The target is a cysteine-rich CPCC domain-containing protein from Eubacteriales.

Target sequence: MVDTGCRCEKPTKLLRMEADFSADPIWCDICNFNLDLPKLPLSFELKNELMKWILEYGKWLDLNTDKLVNRAFELQREHNEWGFRLFLKVESELGNQYCIRFSPSTSVETYIQRDLF

Starting antibody Fv, with the heavy chain (HC) and light chain (LC) each numbered sequentially: VH: QVQLVQSGGEVKKPGASVKVSCKASGYTLDMHSISWVRQAPGQGLEWMGWIIIRNDIMKYAQKVQGRVSMTIDTHTSTANMELRSLRSDDTAVYYCAKLNTRGVSPSDDDYDAVWGQGTTVTVSS VL: DVVMTQSPLSLPVTLGQPASISCRSSQSLLYKGRSNYLSWFQQRPGQSPRRLIYKASYRDSGVPDRFSGSGSGTDFTLKISRVEAEDVGVYYCMQDVTRPYTFGGGTKVEIK

Computed backbone of the complex, before any changes:
């Protein structure tokens, strides 16, 4: 059994694809540990595409000022759309080994919600 | 396996600057983040800031905002922290550390937290 | 900033007896309803800190199983089931949910 980083008591097939700072793109959707991308049964080329996608996460935020950048919604939307296209490839390569869902970034919405109230 | 080795201690006068280096070994290019933490004599730990290695994104604690710069040289696997306009209350041991648990898999060879050995900075007139 | 409050500040213990350290946060550490991002660190005299516990209850590699963490939301506990001489030092909790990351004030464990 390959240790991907899941720490559930029973083996689980439930995964989520989600971007975050300094994170690999795939998580266990039950225990919420980040999974080690090299150990997942995905092609080398798709792993490289996923890493490129992750490196662009959060460019709609200015962490020093804690504010959104210009066109933050468009940047996040474009990143989510790109992520969904990669997700379809991930879902195809995983086949019946795992059940994966795409979890789009919502950090822009979080910043706007805080500012409204 | 993973080690963080810091530069040696320094004595500085108020108004000067200090640069503390932190060399990582045992890492791959996919390291996630480095934090800087300081500890004044007899005091607790204070987080100063953080840099995401992959993205070269920085966030500093407000107390040092404007006086600190954190950088990464991925070719040498070295993180640097520069603190400017030093004051006597900047006297502390400065640590670099790999602390983030979100975004690192526990099956990764470099999952465990790692602290540098610390760099003593003394600011006195 | 999230305030982390530890108690007690000083904890004299007898060798072989249990010890318990409390950490409370001013905000929930349960990130997105998923995991509590609360770590415990040990700092032995003259040494760098060492992580014992992450995500509230998981031990780092090589940490003895006499150390255990529990809690959720805003209330967390570190327990040492049987204190040994090497456990002397200062213990810190830390949250890494919200920047800036913040530490508790520390609990000094001493053998009486």
């Amino acid at each position: 059994m390959v240790d991907t980083g899941c720490r559930c008591e029973k083996p689980t097939k439930l995964l989520r694809m989600e971007a975050d700072f300094s994170a690999d793109p795939i998580w266990c959707d039950i225990c919420n540990f980040n999974l080690d991308l090299p150990k997942l049964p995905l092609s080398f080329e798709l792993k490289n595409e996923l890493m490129k996608w992750i490196l662009e996460y959060g460019k709609w935020l200015d962490l020093n000022t804690d504010k959104l950048v210009n066109r933050a919604f468009e940047l996040q939307r474009e990143h989510n759309e790109w992520g969904f296209r990669l997700f379809l490839k991930v879902e195809s390569e995983l086949g019946n080994q795992y059940c994966i869902r795409f979890s789009p970034s919502t950090s822009v919405e979080t910043y706007i919600q805080r500012d409204l109230f | 396996q993973v080690q963080l080795v810091q530069s040696g201690g320094e004595v500085k006068k108020p108004g000067a600057s200090v640069k503390v280096s932190c060399k990582a070994s045992g890492y791959t290019l996919d390291m996630h983040s480095i934090s800087w933490v300081r500890q004044a004599p007899g005091q607790g730990l204070e987080w100063m800031g953080w840099i995401i290695i992959r993205n070269d994104i920085m966030k500093y604690a407000q107390k040092v905002q404007g006086r600190v710069s954190m950088t990464i040289d991925t070719h040498t696997s070295t993180a640097n922290m520069e603190l400017r306009s030093l004051r006597s209350d900047d006297t502390a041991v400065y640590y670099c550390a790999k602390l983030n648990t979100r975004g690192v898999s526990p099956s990764d060879d470099d999952y465990d937290a790692v602290w540098g050995q610390g760099t003593t900075v003394t600011v006195s007139s | 900033d999230v305030v982390m409050t530890q108690s007690p500040l000083s904890l004299p213990v007898t060798l072989g007896q249990p010890a318990s350290i409390s950490c409370r946060s001013s905000q929930s550490l349960l990130y997105k309803g998923r995991s509590n991002y609360l770590s415990w660190f040990q700092q032995r005299p003259g040494q760098s800190p060492r992580r014992l516990i992450y995500k509230a209850s998981y031990r780092d590699s090589g940490v003895p199983d006499r150390f255990s963490g529990s809690g959720s939301g805003t209330d967390f506990t570190l327990k040492i089931s049987r204190v040994e001489a090497e456990d002397v030092g200062v213990y810190y909790c830390m949250q890494d949910v919200t920047r800036p990351y913040t530490f508790g004030g520390g609990t000094k464990v001493e053998i009486k």

All structures and effects described here are predictions from a structural model, plausible but untested by experiment.

## Candidate 1: HC R54L

HC R54L makes the antibody far less likely to bind, by the model. In the starting design, this CDR-H2 arginine forms a salt bridge with target D24, donates a hydrogen bond to the backbone of target A23, and lies against target helix residues M51 and L55. Leucine is greasy but shorter, with no charge or hydrogen-bonding group. The variant has no reliable predicted placement on the target, so the loss cannot be traced to any one contact. The starting design remains the current lead.

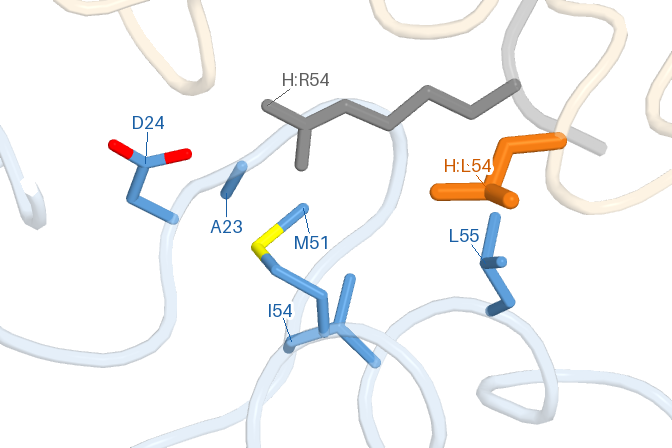
HC R54L laid onto the starting pose, with the old side chain in gray, the new one in orange, and target residues including A23, D24, M51 and L55 in blue. In every panel, a dashed line is a polar contact in that particular model; the description keeps to bonds found in a majority of the models.

## Candidate 2: HC W50T

The substitution HC W50T is predicted to be neutral. The CDR-H2 tryptophan rests against target F21, whereas the small threonine makes no lasting contact, and HC I52 also slips off F21. Elsewhere, LC Y31 gains a hydrogen bond to target D20, and LC K55 one to the backbone of target N32. These may offset the lost packing, or the large ring may simply contribute little. Tryptophan stays.

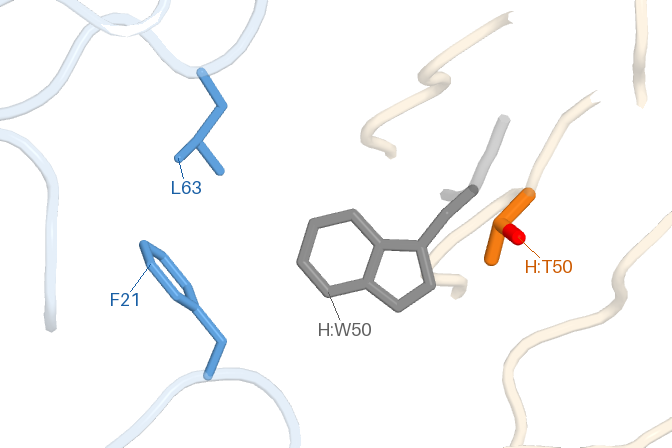
HC W50T near target F21 and L63.

## Candidate 3: LC R99I

With LC R99I, predicted binding is essentially unchanged. This CDR-L3 arginine only grazes target L63, and isoleucine has no persistent partner, so a more hydrophobic side chain brings no new packing. HC R54 loses its hydrogen bond to the target A23 backbone, which suggests that this bond is dispensable. The current lead stands.

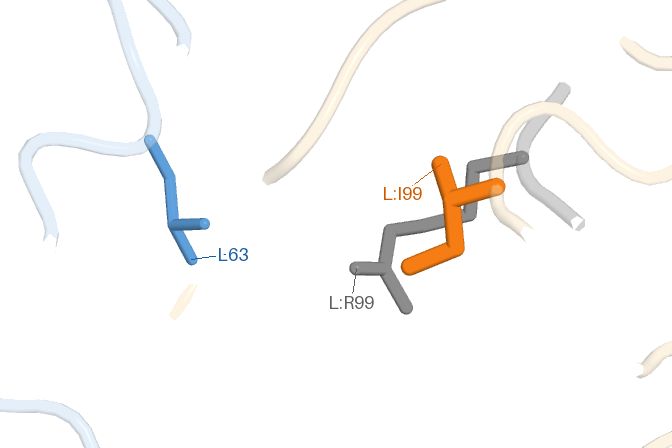
LC R99I beside target L63.

## Candidate 4: HC G103S with LC Y37T/Y58W

Together, HC G103S and LC Y37T/Y58W are computed to be unfavorable. In CDR-H3, serine turns the glycine's glancing contacts into a hydrogen bond with the target F21 backbone and packing against target A23. LC T37 gives up the tyrosine's faint contact with target N32, while LC W58 keeps target F33 and also reaches R7.

Meanwhile HC R102 loses its salt bridge to target D20 and its contact with target W27, and LC Y31 and K32 engage D20 instead. A side chain in place of the flexible glycine may disturb the neighboring arginine, but no substitution is tested alone, and none is kept.

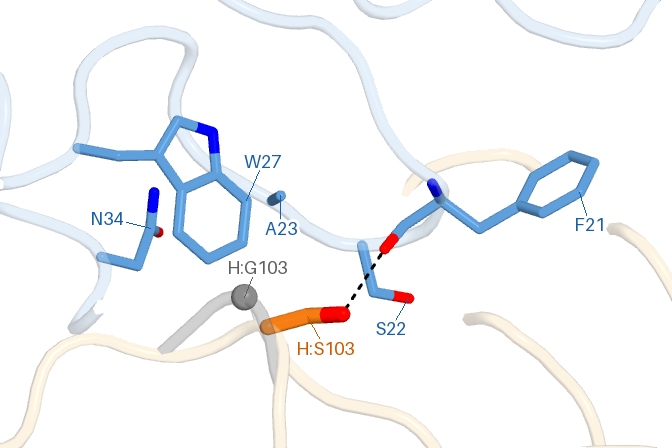
HC G103S among target F21, S22, A23, W27 and N34.

## Candidate 5: LC R34K

LC R34K is predicted to bind more weakly than the current lead. The CDR-L1 arginine lies against target R16 and N32 and forms a salt bridge with target E18, despite the positive charges of target R16 and R101 nearby. Lysine keeps the packing and the proximity to like charges but loses the bridge. Arginine's longer reach and broad guanidinium group probably secure the attraction that makes a cation tolerable here. New hydrogen bonds elsewhere do not make up the difference, and arginine is retained.

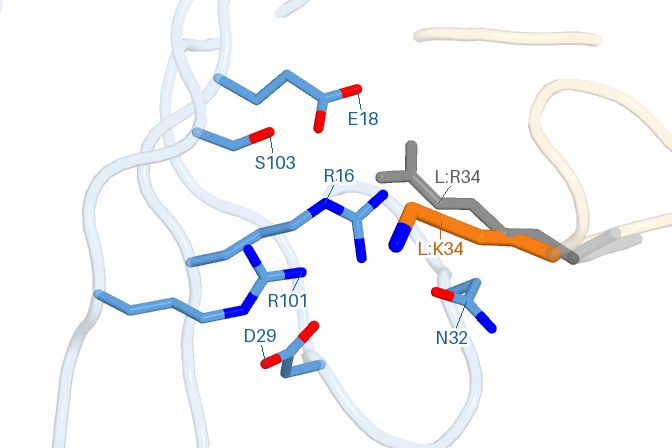
LC R34K with target R16, E18, N32 and R101.

## Candidate 6: HC S33L

For HC S33L, the model predicts no real change. The CDR-H1 serine just brushes target S22, and leucine finds no stable contact in this polar spot. The backbone of HC G103 and V104 gains hydrogen bonds to target D24 and N34, while HC I52 loses its packing against target F21 and S22. The shifts appear to cancel, and the substitution is set aside.

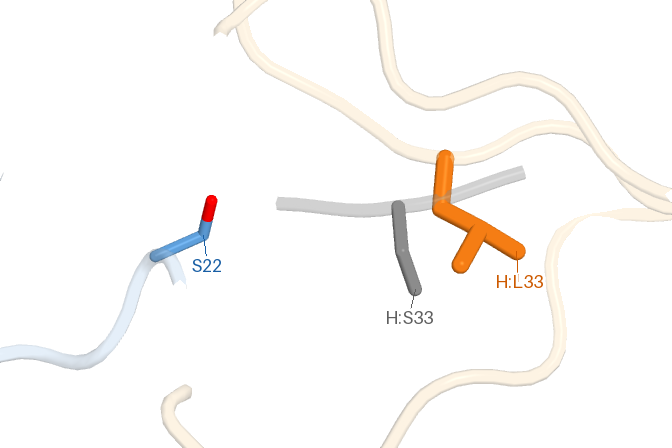
HC S33L next to target S22.

## Candidate 7: HC P106S

HC P106S proves neutral in the prediction. The CDR-H3 proline sits against target G5, R7 and F33, and its backbone accepts a hydrogen bond from R7. Serine retains only a light touch on G5, and the adjacent HC S105 loses hydrogen bonds to the target backbone, although LC Y58 gains contact with R7. The proline ring thus seems less important than its contacts suggest. The current lead is unchanged.

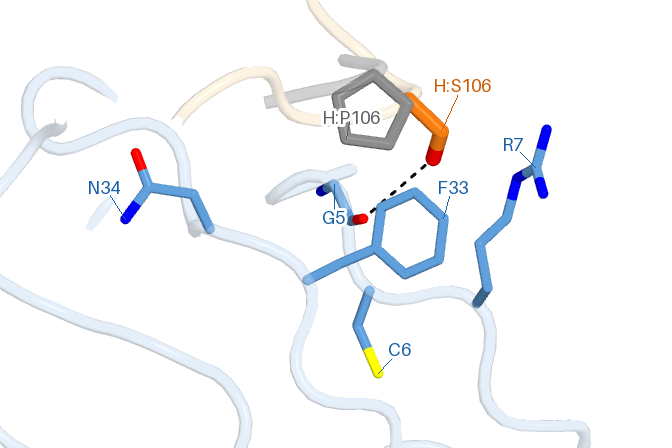
HC P106S facing target G5, R7 and F33.

## Candidate 8: LC K55W

The predicted effect of LC K55W is negative. The CDR-L2 lysine lies against target F33, and tryptophan covers both F33 and N32. Yet HC S107 loses its hydrogen bonds to the backbone of target D3, T4 and G5. The bulky ring may shift the fit enough to loosen CDR-H3, so an aromatic partner for an exposed phenylalanine is not automatically an asset. Lysine stays.

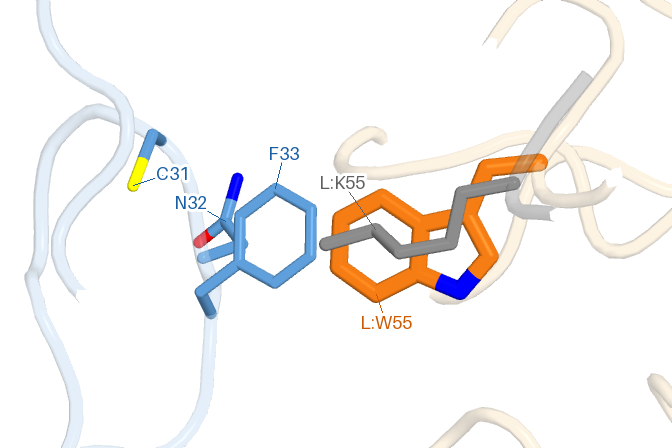
LC K55W alongside target C31, N32 and F33.

## Candidate 9: HC M58K

HC M58K is predicted to bind more tightly. The CDR-H2 methionine only skims target L63 and N64, and lysine skims L63 alone. Nearby, HC W50 gains packing against L63, while HC R54 loses its hydrogen bond to the target A23 backbone. These contacts do not clearly explain the gain, which may be an indirect effect on how the loop sits. This candidate becomes the current lead.

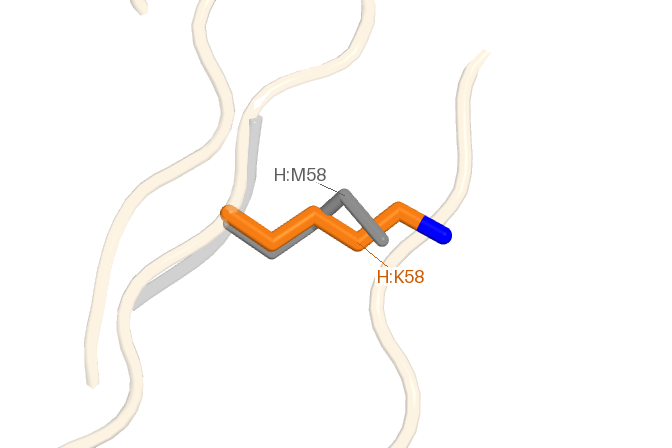
HC M58K, with no target residue near enough to be drawn.

## Candidate 10: HC S105N with LC R34K/K55W

Combining HC S105N with LC R34K/K55W is computed to be strongly unfavorable. Asparagine preserves the serine's hydrogen bonds to the backbone of target T4 and N34, but packs against N34 in place of L35 and D36. LC K34 exchanges the bridge to target E18 for one to D29, still close to target R16. LC W55 again spreads over target N32 and F33, and gives up a hydrogen bond that lysine makes to the target C31 backbone in the current lead. Once more, HC S107 loses its bonds to target D3 and T4.

Each LC substitution is predicted to be deleterious alone, so their costs plausibly add, while the share of HC S105N is unknown. None is carried forward.

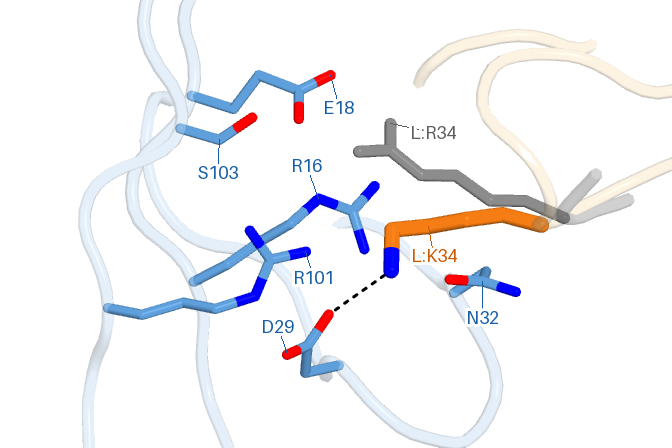
LC R34K in the combined variant, with target R16, E18, D29 and N32.

## Candidate 11: HC H32K/S33D/P106A

The triple substitution HC H32K/S33D/P106A is more likely to bind than the current lead, by the model. The original CDR-H1 histidine and serine hardly reach target S22. Now HC K32 lies against S22, forms a salt bridge with target D24 and hydrogen-bonds to target N34, while HC D33 accepts a hydrogen bond from S22.

In CDR-H3, alanine gives up the proline's contact with target F33 but stays against G5 and R7. Unlike proline, it has a backbone NH to offer, and its main chain pairs with that of target G5. HC V104 likewise pairs with the target N34 backbone, and HC S105 trades its bonds to the target backbone for one to D36. Either loop could account for the gain. All three substitutions enter the current lead.

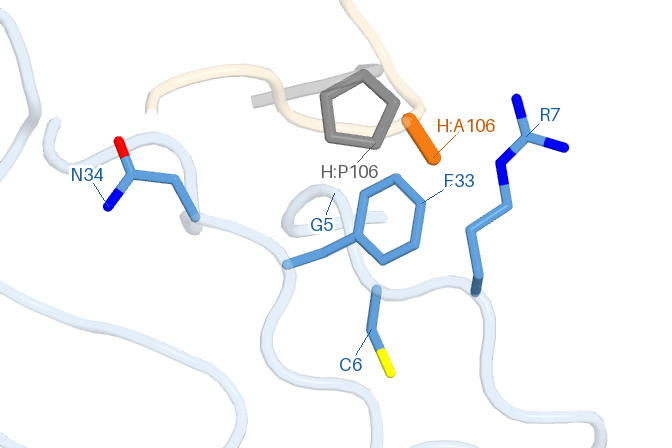
HC P106A with target G5, R7, F33 and N34.

## Candidate 12: HC I57M

HC I57M leaves predicted binding about where it is. In the current lead, this CDR-H2 isoleucine contacts target F21, and the longer methionine reaches target L63 as well. However, HC I52 loses contact with target S22, and HC S107 its hydrogen bond to target K39. Either hydrophobic side chain seems to suit the patch, and isoleucine is kept.

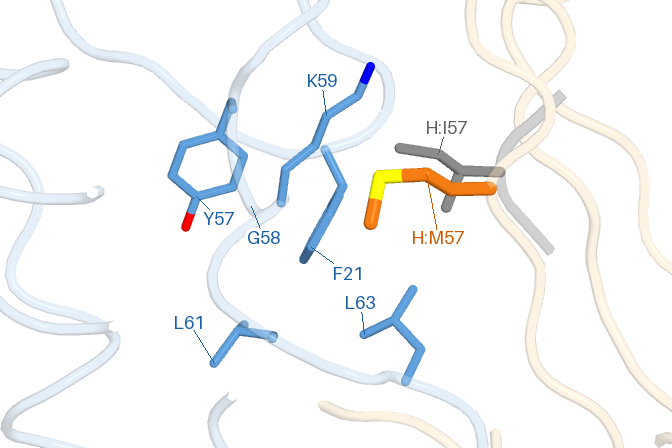
HC I57M with target F21, L63 and neighboring residues.

## Candidate 13: LC Y58Q

The computed effect of LC Y58Q is negligible. The CDR-L2 tyrosine lies against target R7 and F33. Glutamine keeps the F33 contact and hydrogen-bonds to R7, so a polar interaction apparently can stand in for the ring's packing. With no advantage to show, it is not adopted.

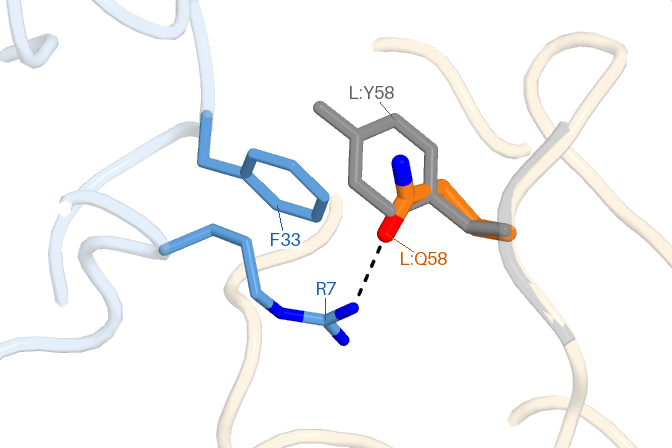
LC Y58Q beside target R7 and F33.

## Candidate 14: HC I57M/A106S/Y111R

As a set, HC I57M/A106S/Y111R is predicted to be neutral. Methionine extends the contact with target F21 to target G58, K59 and L63. Serine preserves the alanine's main-chain pairing with target G5 and adds hydrogen bonds to the backbone of G5 and C6. Neither tyrosine nor arginine at HC position 111 engages the target consistently. Losses elsewhere, including the bond from HC K32 to target N34, may balance the additions. The current lead holds.

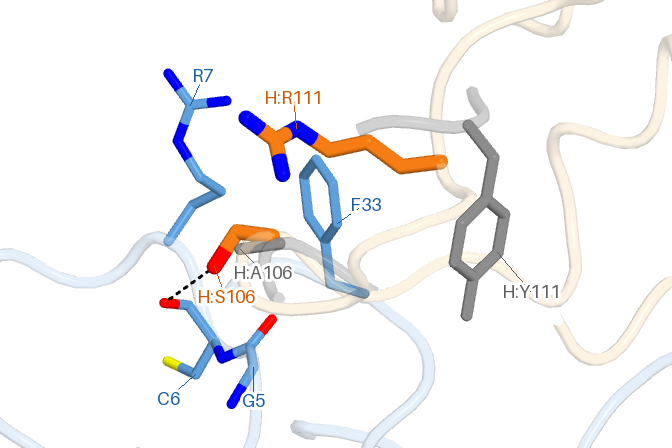
HC A106S and Y111R, with target G5, C6, R7 and F33.

## Candidate 15: HC S105A/S107T/D109P

HC S105A/S107T/D109P is about as likely to bind as the current lead, by the model. Both CDR-H3 serines hydrogen-bond to target D36, and HC S107 also to target K39. These bonds give way to packing, with alanine against target L35 and D36 and threonine against target G5. HC position 109 stays clear of the target as aspartate or proline. The serine bonds may be worth little more than the bonds to water they replace. The set is not kept.

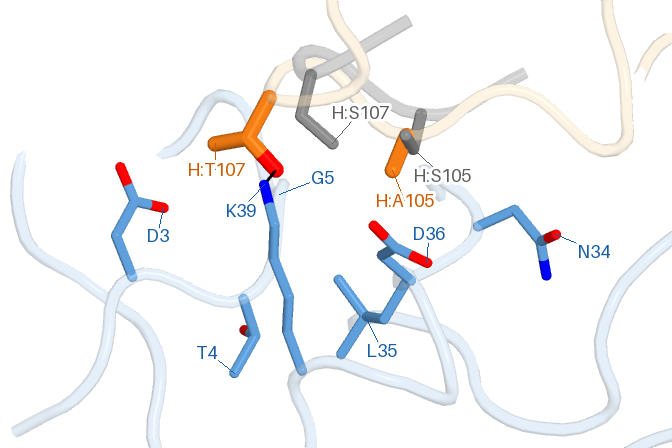
HC S105A and S107T near target G5, L35, D36 and K39.

## Candidate 16: HC K32H

The reversion HC K32H is computed to make little difference. Histidine rests against target S22 and A23, without the lysine's salt bridge to target D24 or its hydrogen bond to target N34. This suggests that the gain in candidate 11 owes more to HC S33D, P106A or both than to the conspicuous ion pair. Lysine remains in the current lead.

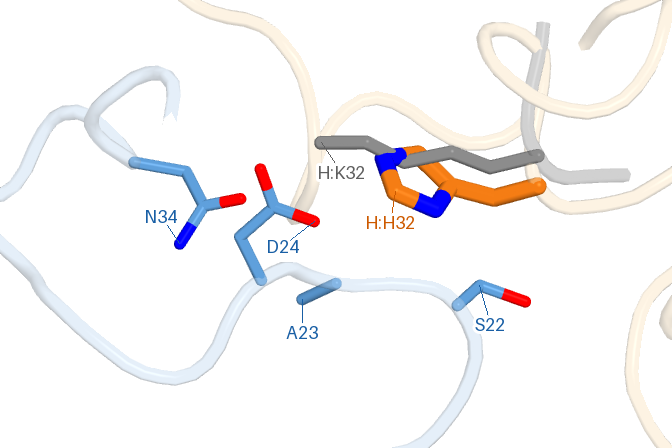
HC K32H with target S22, A23, D24 and N34.

## Candidate 17: HC I52M

For HC I52M, the predicted effect is neutral. Isoleucine contacts target F21 and S22, and methionine only F21. The nearby HC R54 also loses its contacts with target A23, D24 and M51. Since this carries no evident penalty, the large predicted cost of HC R54L probably reflects more than the missing salt bridge. Isoleucine is retained.

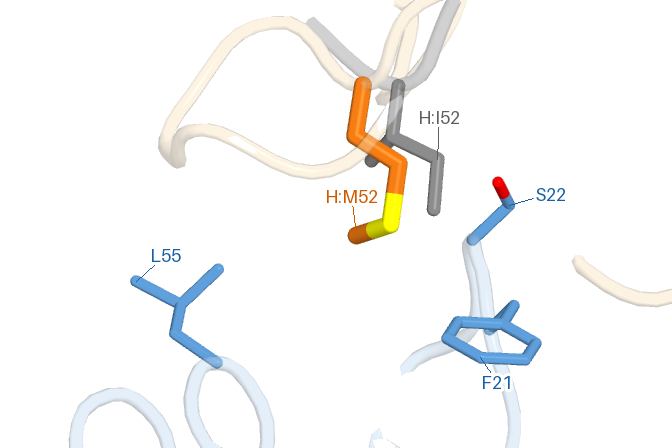
HC I52M near target F21, S22 and L55.

## The resulting design

The best design overall is candidate 11, which carries HC H32K/S33D/M58K/P106A and the original LC. The model places it on the target with confidence and rates it far more likely to bind than the starting antibody.

Final sequence: VH: QVQLVQSGGEVKKPGASVKVSCKASGYTLDMKDISWVRQAPGQGLEWMGWIIIRNDIKKYAQKVQGRVSMTIDTHTSTANMELRSLRSDDTAVYYCAKLNTRGVSASDDDYDAVWGQGTTVTVSS VL: DVVMTQSPLSLPVTLGQPASISCRSSQSLLYKGRSNYLSWFQQRPGQSPRRLIYKASYRDSGVPDRFSGSGSGTDFTLKISRVEAEDVGVYYCMQDVTRPYTFGGGTKVEIK

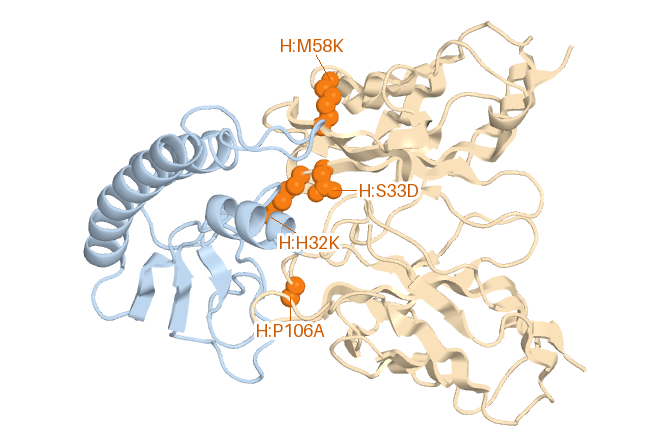
The final complex, with the target in pale blue, the antibody in pale orange, and side chains that differ from the start as orange spheres.

## What this target asks of a binder

The predictions favor keeping arginine at HC 54, beside target D24, M51 and L55, and at LC 34, where it reaches target E18 amid positive charges. At LC 55 they favor the slender lysine against target F33. Further salt bridges join HC R102 to target D20, HC K59 to target D66 and LC K32 to target E18, although none of these positions is varied.

Target F21 is covered by HC W50, I52 and I57, with methionine acceptable at 52 or 57 and even threonine at 50. The predicted gains come from lysine at HC 58, for unclear reasons, and from the set that places HC D33 against target S22 and lets a small residue at HC 106 pair with the target backbone. HC 32 accepts lysine or histidine, LC 58 accepts tyrosine or glutamine, and HC 105 and 107 tolerate alanine and threonine.

The model disfavors leucine at HC 54, lysine at LC 34, tryptophan at LC 55, and the combination of HC G103S with LC Y37T/Y58W. Extra bulk or extra contacts alone are a poor guide to predicted binding on this surface.